Antibody Fv designs against ThiS

The target is the bacterial thiamine biosynthesis protein ThiS.

Target sequence: MITVKVNGKEENVKEGSTVQSVLDDKDVRTEMVAVELNGTLLSKEEFSERALNKGDALEFLYYMAGGLN

Starting Fv, numbered sequentially along each chain: VH: EVQLVQSGAEVKKPGASVKVSCKASGYTFKYDVIHWVRQAPGQGLEWIGGILSLLGIIKYRQKFQGRVTMTADTSTSTVYMELSSLRSEDTAVYYCARVDLEYDPDDFVLGMDVWGQGTLVTVSS VL: DVQVTQSPSSLSASVGDRVTITCRSSQSLILSLGYNLFSWYLHKPGKAPQLLIYEASKRFSGVPDRFSGSGSGTDFTLTISSLQPEDFATYYCMQGLQAPITFGQGTKVEIK

In silico complex, binder last:
């Protein structure tokens, strides 16, 4: 288990977890969110490719809920 | 604390423009949609448009398309709404309001939870 | 565009009364993850609108428990179980699913 921050709160995830695996655990569809990893906006391709490290900071934004659809 | 602070009241003549500012205080608005809503005397609430600066998304109500411009300055945490070619029916109180898109399992509010204090814009001859 | 129709347009009530306001959307307001993008606001003259209820039924922080929301999809109700003097205001429902964001016409709750 490693500790990451998700929207400012500490969470424990398995070593080798990706952004996609965190979204899957939360039952969140990829098309519903934008993700920043350590202040950098990720492309959708990066969700499954980038393994998370201890201390990484994720910001999930549910932009589809903002009313600008 | 967490606030949206708007610029002061404006008096304008028909045909002029007005630019209203909305500054986030006590937090960063980076993850917000900022909506603009107005209320004319004796009328209900009317949405004008909204901006999500992080993703470059801006939408306007069709009746304002071509007369309204929304911009953001992330360095000052300020959003601007400019309305041009003003008419008497544009006399209203203009509000900015946020929807915070950051997910928080303990505090995920899908509504306009913080509003600016309102800016009275009066358009008269 | 999503139409939102609110009723009544006004009502008179006494302190202690149960007040019911309804709102109907021309289409379902449920986003694909099950989020019901419908909310209720209170608006008093000279003040900014205040969020009361989001996701049709969730009470915003600091809102008294006499306020409750119900409904899903297209039909929504705001209930004030025992009206208090500070509740005389205009109430608006709002759909937040898609642009243009639309409000109901408002319900003015006046003291009898």
């Amino acid at each position: 288990m490693i500790t990451v921050k998700v929207n400012g709160k500490e969470e424990n995830v398995k070593e080798g977890s990706t952004v996609q695996s965190v979204l899957d655990d939360k039952d969140v569809r990829t098309e519903m969110v934008a993700v920043e990893l350590n202040g950098t906006l990720l492309s959708k391709e990066e969700f499954s490719e980038r393994a998370l490290n201890k201390g990484d900071a994720l910001e999930f934004l549910y932009y589809m809920a903002g009313g600008l659809n | 604390e967490v606030q949206l602070v708007q610029s002061g009241a404006e008096v304008k003549k028909p045909g002029a423009s007005v630019k209203v500012s909305c500054k986030a205080s006590g937090y960063t608005f980076k993850y917000d949609v900022i909506h603009w809503v107005r209320q004319a005397p004796g009328q209900g609430l009317e949405w004008i448009g909204g901006i999500l600066s992080l993703l470059g998304i801006i939408k306007y109500r069709q009746k304002f398309q071509g007369r309204v411009t929304m911009t953001a300055d992330t360095s000052t945490s300020t959003v601007y709404m400019e309305l041009s070619s003003l008419r008497s029916e544009d006399t209203a109180v203009y509000y900015c309001a946020r929807v915070d898109l950051e997910y928080d399992p303990d505090d995920f509010v899908l509504g306009m939870d913080v509003w600016g204090q309102g800016t009275l814009v009066t358009v008269s001859s | 565009d999503v139409q939102v129709t609110q009723s009544p347009s006004s009502l008179s009530a006494s302190v202690g009364d149960r007040v019911t306001i309804t709102c109907r959307s021309s289409q379902s307001l449920i986003l694909s993850l099950g989020y019901n993008l419908f909310s209720w606001y209170l608006h008093k003259p000279g003040k900014a609108p205040q969020l009361l209820i989001y996701e049709a039924s969730k009470r915003f922080s600091g809102v008294p428990d006499r306020f409750s929301g119900s409904g899903s999809g297209t039909d929504f109700t705001l209930t004030i179980s025992s009206l208090q003097p500070e509740d005389f205001a205009t109430y608006y429902c709002m759909q937040g699913l898609q642009a243009p964001i639309t409000f109901g016409q408002g319900t003015k709750v006046e003291i009898k």

All structures and binding outcomes described here come from computation rather than from experiment.

Q: With the starting Fv as the parent, what does heavy Glu102→Asn + light Ala99→Thr do?

A: The pair is predicted to be neutral, so the parent stays. Heavy Glu102 rests against target Asn7, near the like charge of target Glu59; asparagine removes that charge but only grazes the target. Light Thr99 adds contact with target Leu68 and another hydrogen bond to target Asn69, while losing a backbone bond to target Gly67.

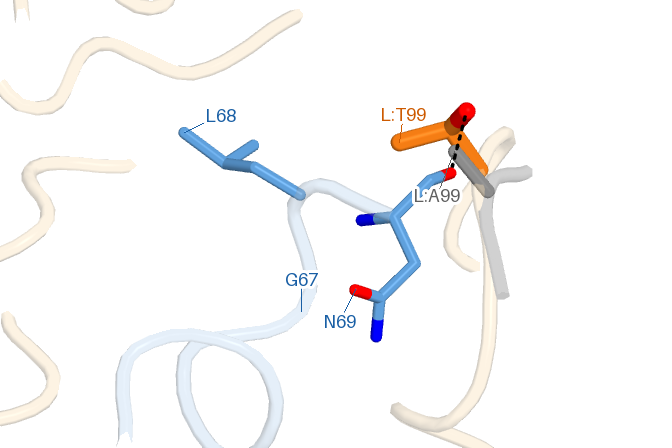
Light Ala99→Thr, with the old side chain gray, the new one orange, and target Gly67, Leu68 and Asn69 blue. The close-ups each come from a single predicted structure, whose polar contacts are dashed; only those that persist from model to model count as bonds in the text.

Q: How does light Ile101→Val fare?

A: It is predicted to be neutral. Valine, one carbon smaller, still reaches target Gly67. Light Gly96 gains a backbone hydrogen bond to that glycine while heavy His35 loses contact with target Leu68, perhaps an even trade.

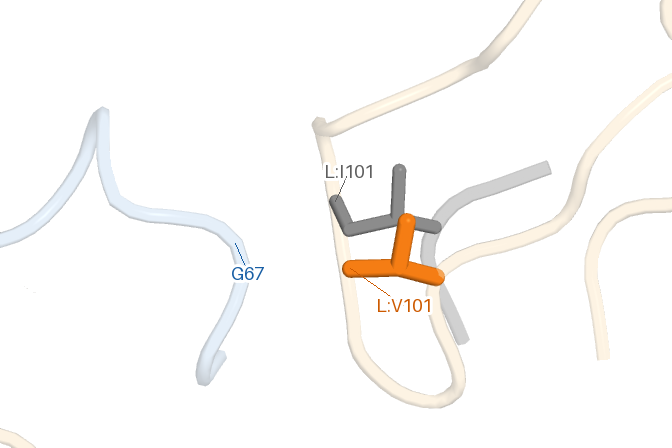
Light Ile101→Val beside target Gly67.

Q: What about heavy Asp104→Gln + heavy Phe108→Met?

A: The prediction is again neutral. Heavy Gln104 gives up the aspartate's salt bridge to target Lys9, and heavy Met108 lies against target Tyr62 as phenylalanine does. Neither the bridge nor the ring seems essential, though the substitutions could offset each other.

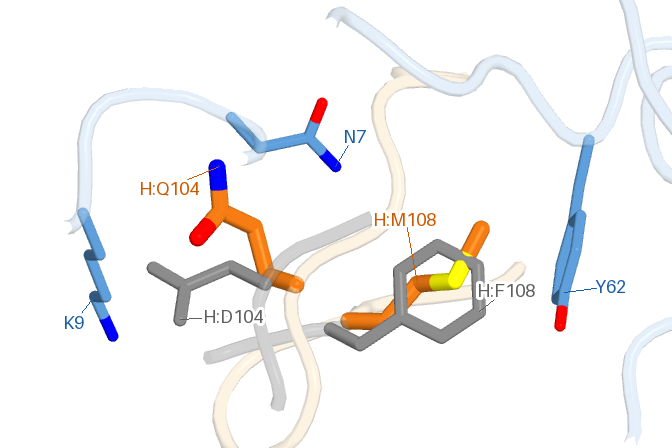
Heavy Asp104→Gln + heavy Phe108→Met with target Asn7, Lys9 and Tyr62.

Q: What follows from heavy Leu55→Ile + heavy Phe108→Tyr?

A: This design is predicted to be strongly deleterious and is dropped. In the parent, heavy Leu55 sits against target Ala34, Leu41 and Tyr63, and heavy Phe108 against target Tyr62. The variant cannot be placed reliably, so there are no new contacts to inspect. Altered branching or an added hydroxyl might spoil the fit, but neither can be singled out.

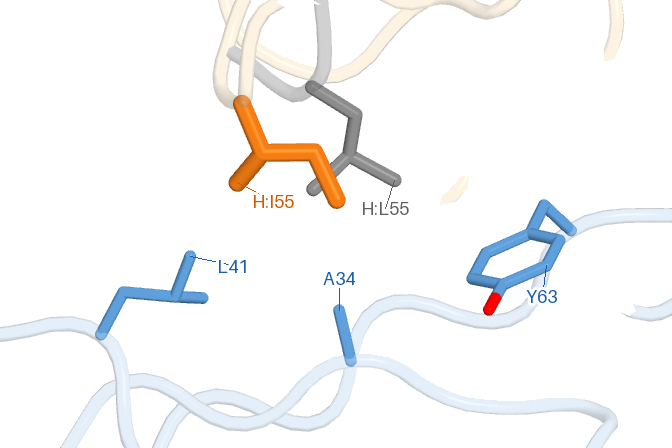
Heavy Leu55→Ile with target Ala34, Leu41 and Tyr63.

Q: And light Tyr35→Asn?

A: A neutral result is predicted. The light-chain ring leans on target Tyr62, whereas the shorter asparagine finds no lasting partner. Several other binder residues also touch that tyrosine, which may make one contact dispensable.

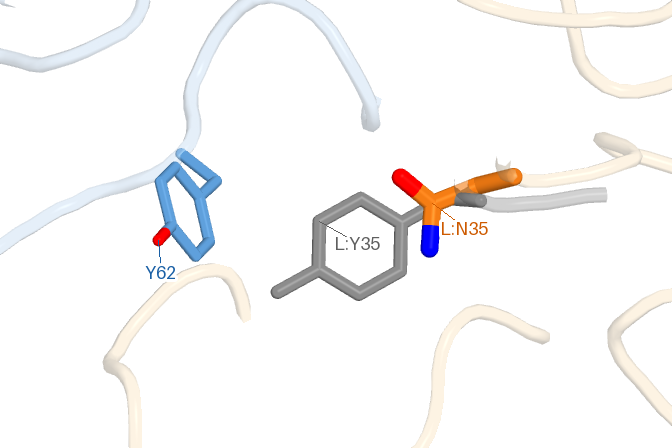
Light Tyr35→Asn beside target Tyr62.

Q: What does heavy Glu102→Arg do?

A: It is predicted to be beneficial, and this design becomes the parent. Arginine only brushes target Asn7, Glu59, Phe60 and Leu61, so close packing does not explain the gain. It does replace a negative charge with a positive one near target Glu59. Since the design carrying asparagine here is neutral, attraction may matter beyond simply relieving repulsion.

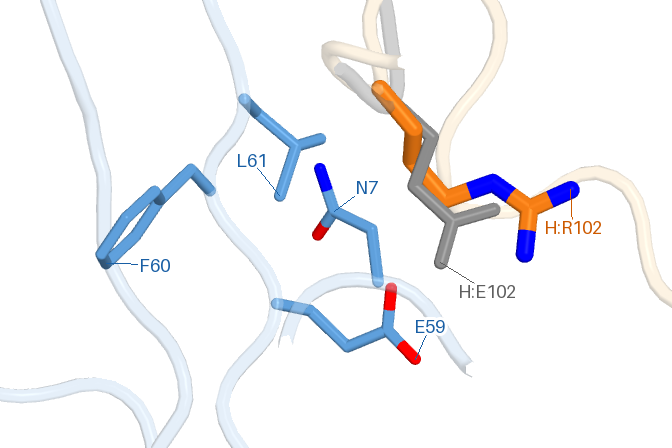
Heavy Glu102→Arg with target Asn7, Glu59, Phe60 and Leu61.

Q: On this parent, how does heavy Lys59→Asp + light Leu33→Thr fare?

A: The pair is predicted to be deleterious. Heavy Asp59 touches target Leu68 as lysine does, but light Thr33 only skims target Tyr62, where leucine sits snugly. Other contacts with target Tyr63, Ala65 and Gly66 also disappear. Looser packing is a plausible cause, and either substitution could be responsible.

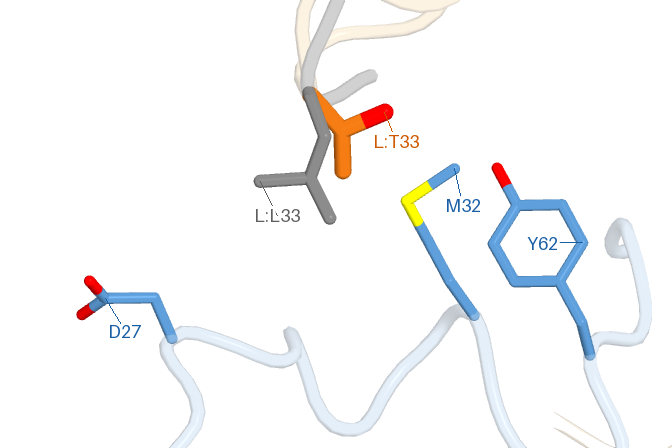
Light Leu33→Thr with target Asp27, Met32 and Tyr62.

Q: What happens with heavy Leu101→Glu + light Ser32→Val?

A: A deleterious effect is predicted. Heavy Glu101 keeps leucine's contacts with target Leu61, Tyr62 and Tyr63 and adds a hydrogen bond to the backbone of target Gly66. Light Ser32 hydrogen-bonds to target Tyr62; valine does so through its backbone and also touches target Met32. These contacts do not explain the decline, though burying a charge among nonpolar groups may be costly.

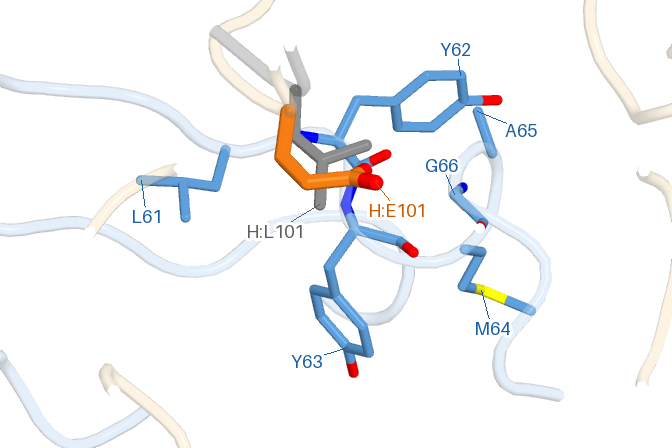
Heavy Leu101→Glu with target residues Leu61 through Gly66.

Q: What about heavy Asp104→Ser?

A: It is predicted to be neutral. Serine loses the salt bridge to target Lys9 and just grazes target Asn7. As with glutamine here, the bridge appears to contribute little.

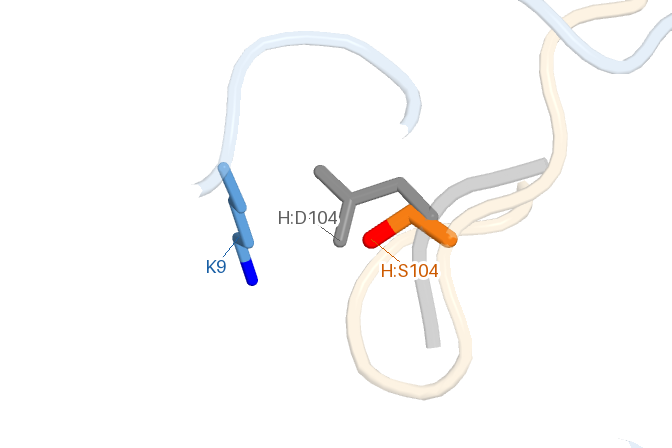
Heavy Asp104→Ser beside target Lys9.

Q: How does light Ser32→Arg compare with the parent?

A: This substitution is also predicted to be neutral. The hydrogen bond to target Tyr62 goes, and arginine makes no consistent contact. Neighbouring light Leu33 gains contacts with target Arg29 and Met32, which may compensate.

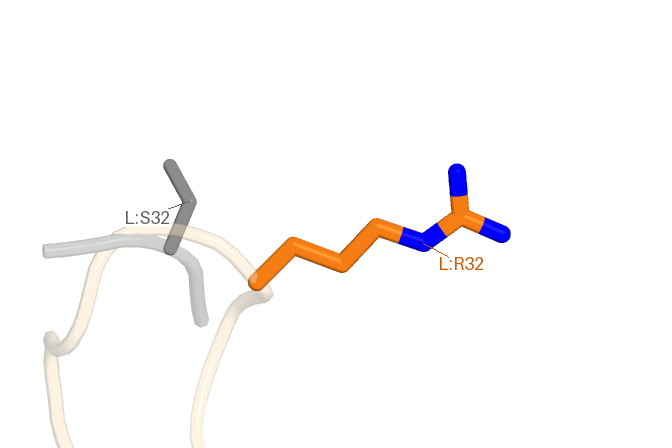
Light Ser32→Arg, with the parent overlaid on the new pose and no target residue close enough to draw.

Q: And heavy Lys59→Phe?

A: The prediction is strongly deleterious. Lysine lies against target Leu68, but with phenylalanine no trustworthy arrangement of the complex emerges. This time one substitution carries the blame. A bulky, rigid ring may not fit where lysine and aspartate both keep the contact.

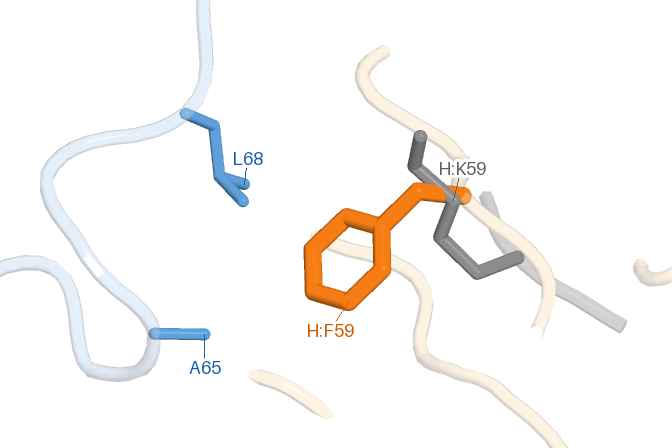
Heavy Lys59→Phe with target Ala65 and Leu68.

Q: What comes of heavy Phe108→Leu + light Gly96→Ile?

A: Together they are predicted to be neutral. Heavy Leu108 stays against target Tyr62, much as methionine does. Light Ile96 exchanges glycine's backbone hydrogen bond to target Gly67 for packing against target Gly66 and Gly67, with no evident net gain.

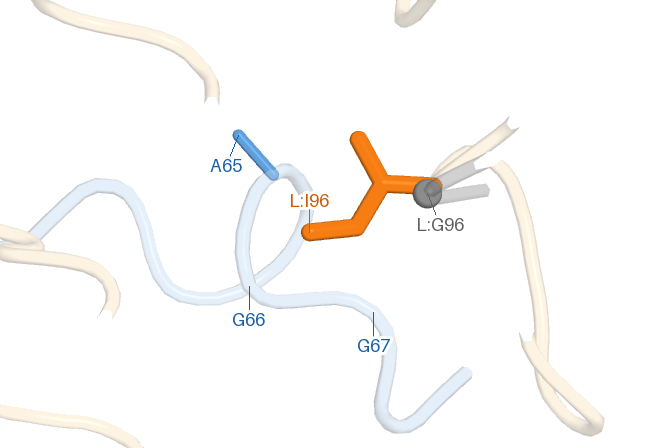
Light Gly96→Ile with target Ala65, Gly66 and Gly67.

Q: How does heavy Leu54→Asn + heavy Tyr103→Ile fare?

A: The combination is predicted to be deleterious. Heavy Asn54 gains a hydrogen bond to target Glu36 but gives up leucine's contacts with target Leu41 and Leu61. Heavy Ile103 preserves the backbone's bonds to target Asn7 and Phe60 and touches target Leu61 and Tyr62. One polar bond may not repay the lost hydrophobic contact, although removing the tyrosine ring could also matter.

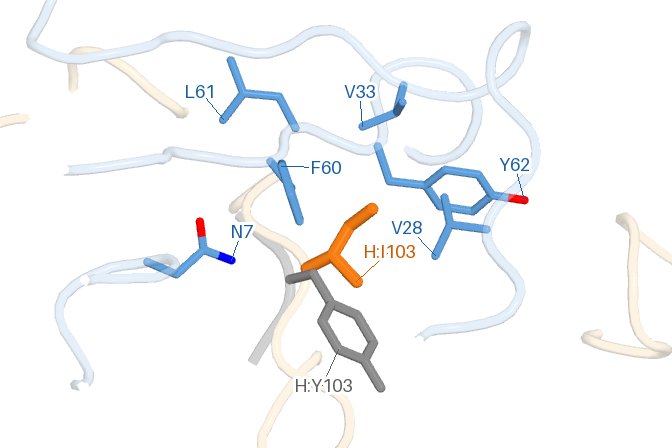
Heavy Tyr103→Ile with target Asn7, Val28, Val33, Phe60, Leu61 and Tyr62.

Q: What does heavy Leu52→Phe do?

A: Its effect is predicted to be neutral. The ring settles against target Tyr63, which leucine hardly reaches. However, heavy Leu54 and Leu101 lose contact with target Leu61, and heavy Leu55 with target Ala34, so the extra bulk seems mainly to redistribute packing.

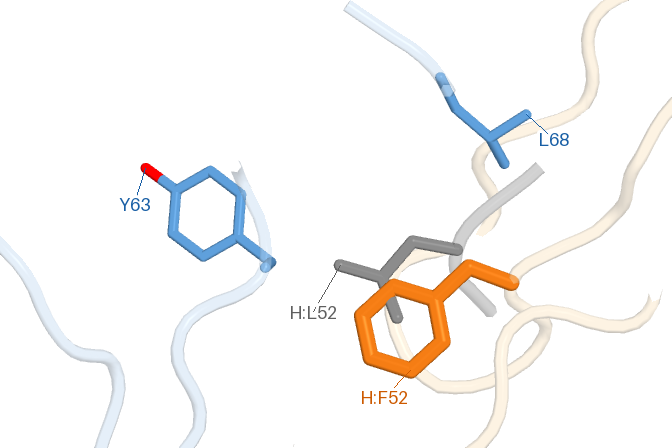
Heavy Leu52→Phe with target Tyr63 and Leu68.

Q: What about heavy Met112→Leu?

A: Neutral is the prediction here too. Neither side chain has a persistent contact with the target, and both are hydrophobic and similar in size.

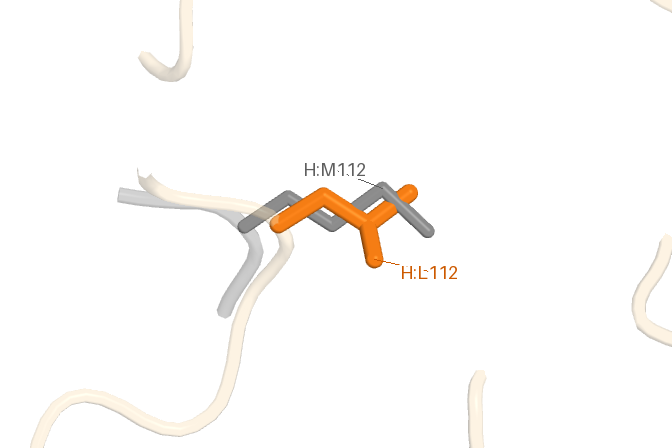
Heavy Met112→Leu, with no target residue close enough to draw.

Q: And heavy Asp106→Glu?

A: It is predicted to be neutral. Glutamate keeps the charge, but the salt bridge to target Lys9 fades to a glancing touch, again suggesting that a single bridge to this lysine counts for little.

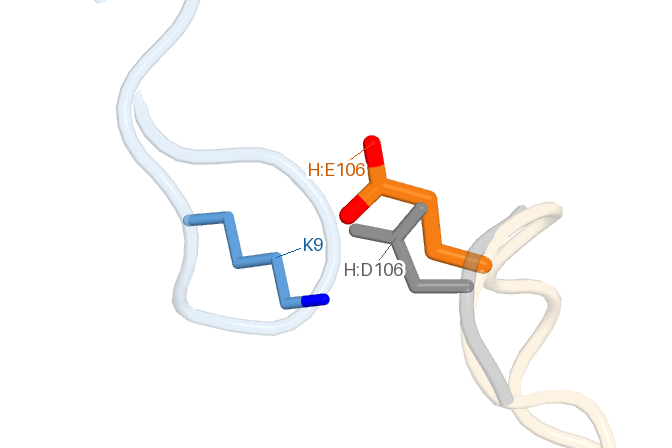
Heavy Asp106→Glu beside target Lys9.

Q: What happens with heavy Leu110→Thr + light Leu31→Asp?

A: The pair is predicted to be beneficial and is carried forward. Heavy Thr110 fits against target Ala65, which leucine scarcely touches. Light Asp31 trades leucine's packing against target Met32, Tyr62, Met64 and Ala65 for a hydrogen bond to target Tyr62. Heavy Val99 and Leu101 also close on target Ala65, while heavy Leu54 and Leu55 lose some contacts. Smaller side chains may let this stretch of the target sit closer to heavy CDR3, but neither substitution is tested alone.

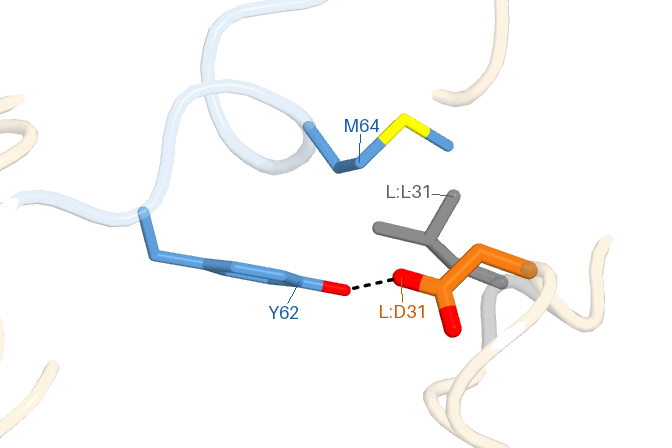
Light Leu31→Asp with target Tyr62 and Met64, the parent overlaid on the new pose.

The best design overall carries heavy Glu102→Arg + heavy Leu110→Thr + light Leu31→Asp. It is predicted to be far better than the start, with moderate confidence in its interface, where heavy Arg102 now forms a salt bridge with target Glu59.

Its sequence: VH: EVQLVQSGAEVKKPGASVKVSCKASGYTFKYDVIHWVRQAPGQGLEWIGGILSLLGIIKYRQKFQGRVTMTADTSTSTVYMELSSLRSEDTAVYYCARVDLRYDPDDFVTGMDVWGQGTLVTVSS VL: DVQVTQSPSSLSASVGDRVTITCRSSQSLIDSLGYNLFSWYLHKPGKAPQLLIYEASKRFSGVPDRFSGSGSGTDFTLTISSLQPEDFATYYCMQGLQAPITFGQGTKVEIK

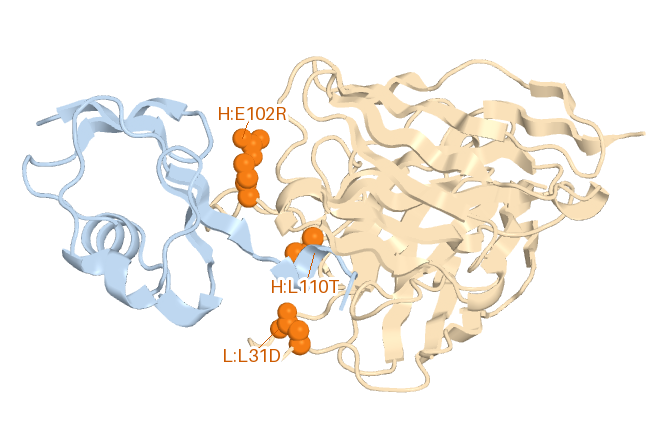
The whole final complex, with the target pale blue, the binder pale orange and side chains that differ from the start as orange spheres.

What, then, does ThiS want from a binder? The predictions favor one that follows the target from Glu59 to Asn69. Backbone hydrogen bonds join heavy Leu101 and Tyr103 to target Tyr62 and Phe60, and light Ala99 to target Gly67 and Asn69. Positive side chains meet the acids, with heavy Arg102 at target Glu59 and heavy Lys30, which is never varied, at target Glu36. Around target Tyr62 and Ala65, the favored arrangement combines compact heavy Thr110 and hydrogen-bonding light Asp31 with nonpolar side chains at heavy 101, heavy 108 and light 33. Individual salt bridges to target Lys9 appear optional.

The clearest thing to avoid is phenylalanine at heavy 59. On the weaker evidence of paired substitutions, the predictions also favor keeping heavy Leu54, Leu55, Lys59 and Tyr103, and avoiding glutamate at heavy 101, tyrosine at heavy 108, valine at light 32 and threonine at light 33.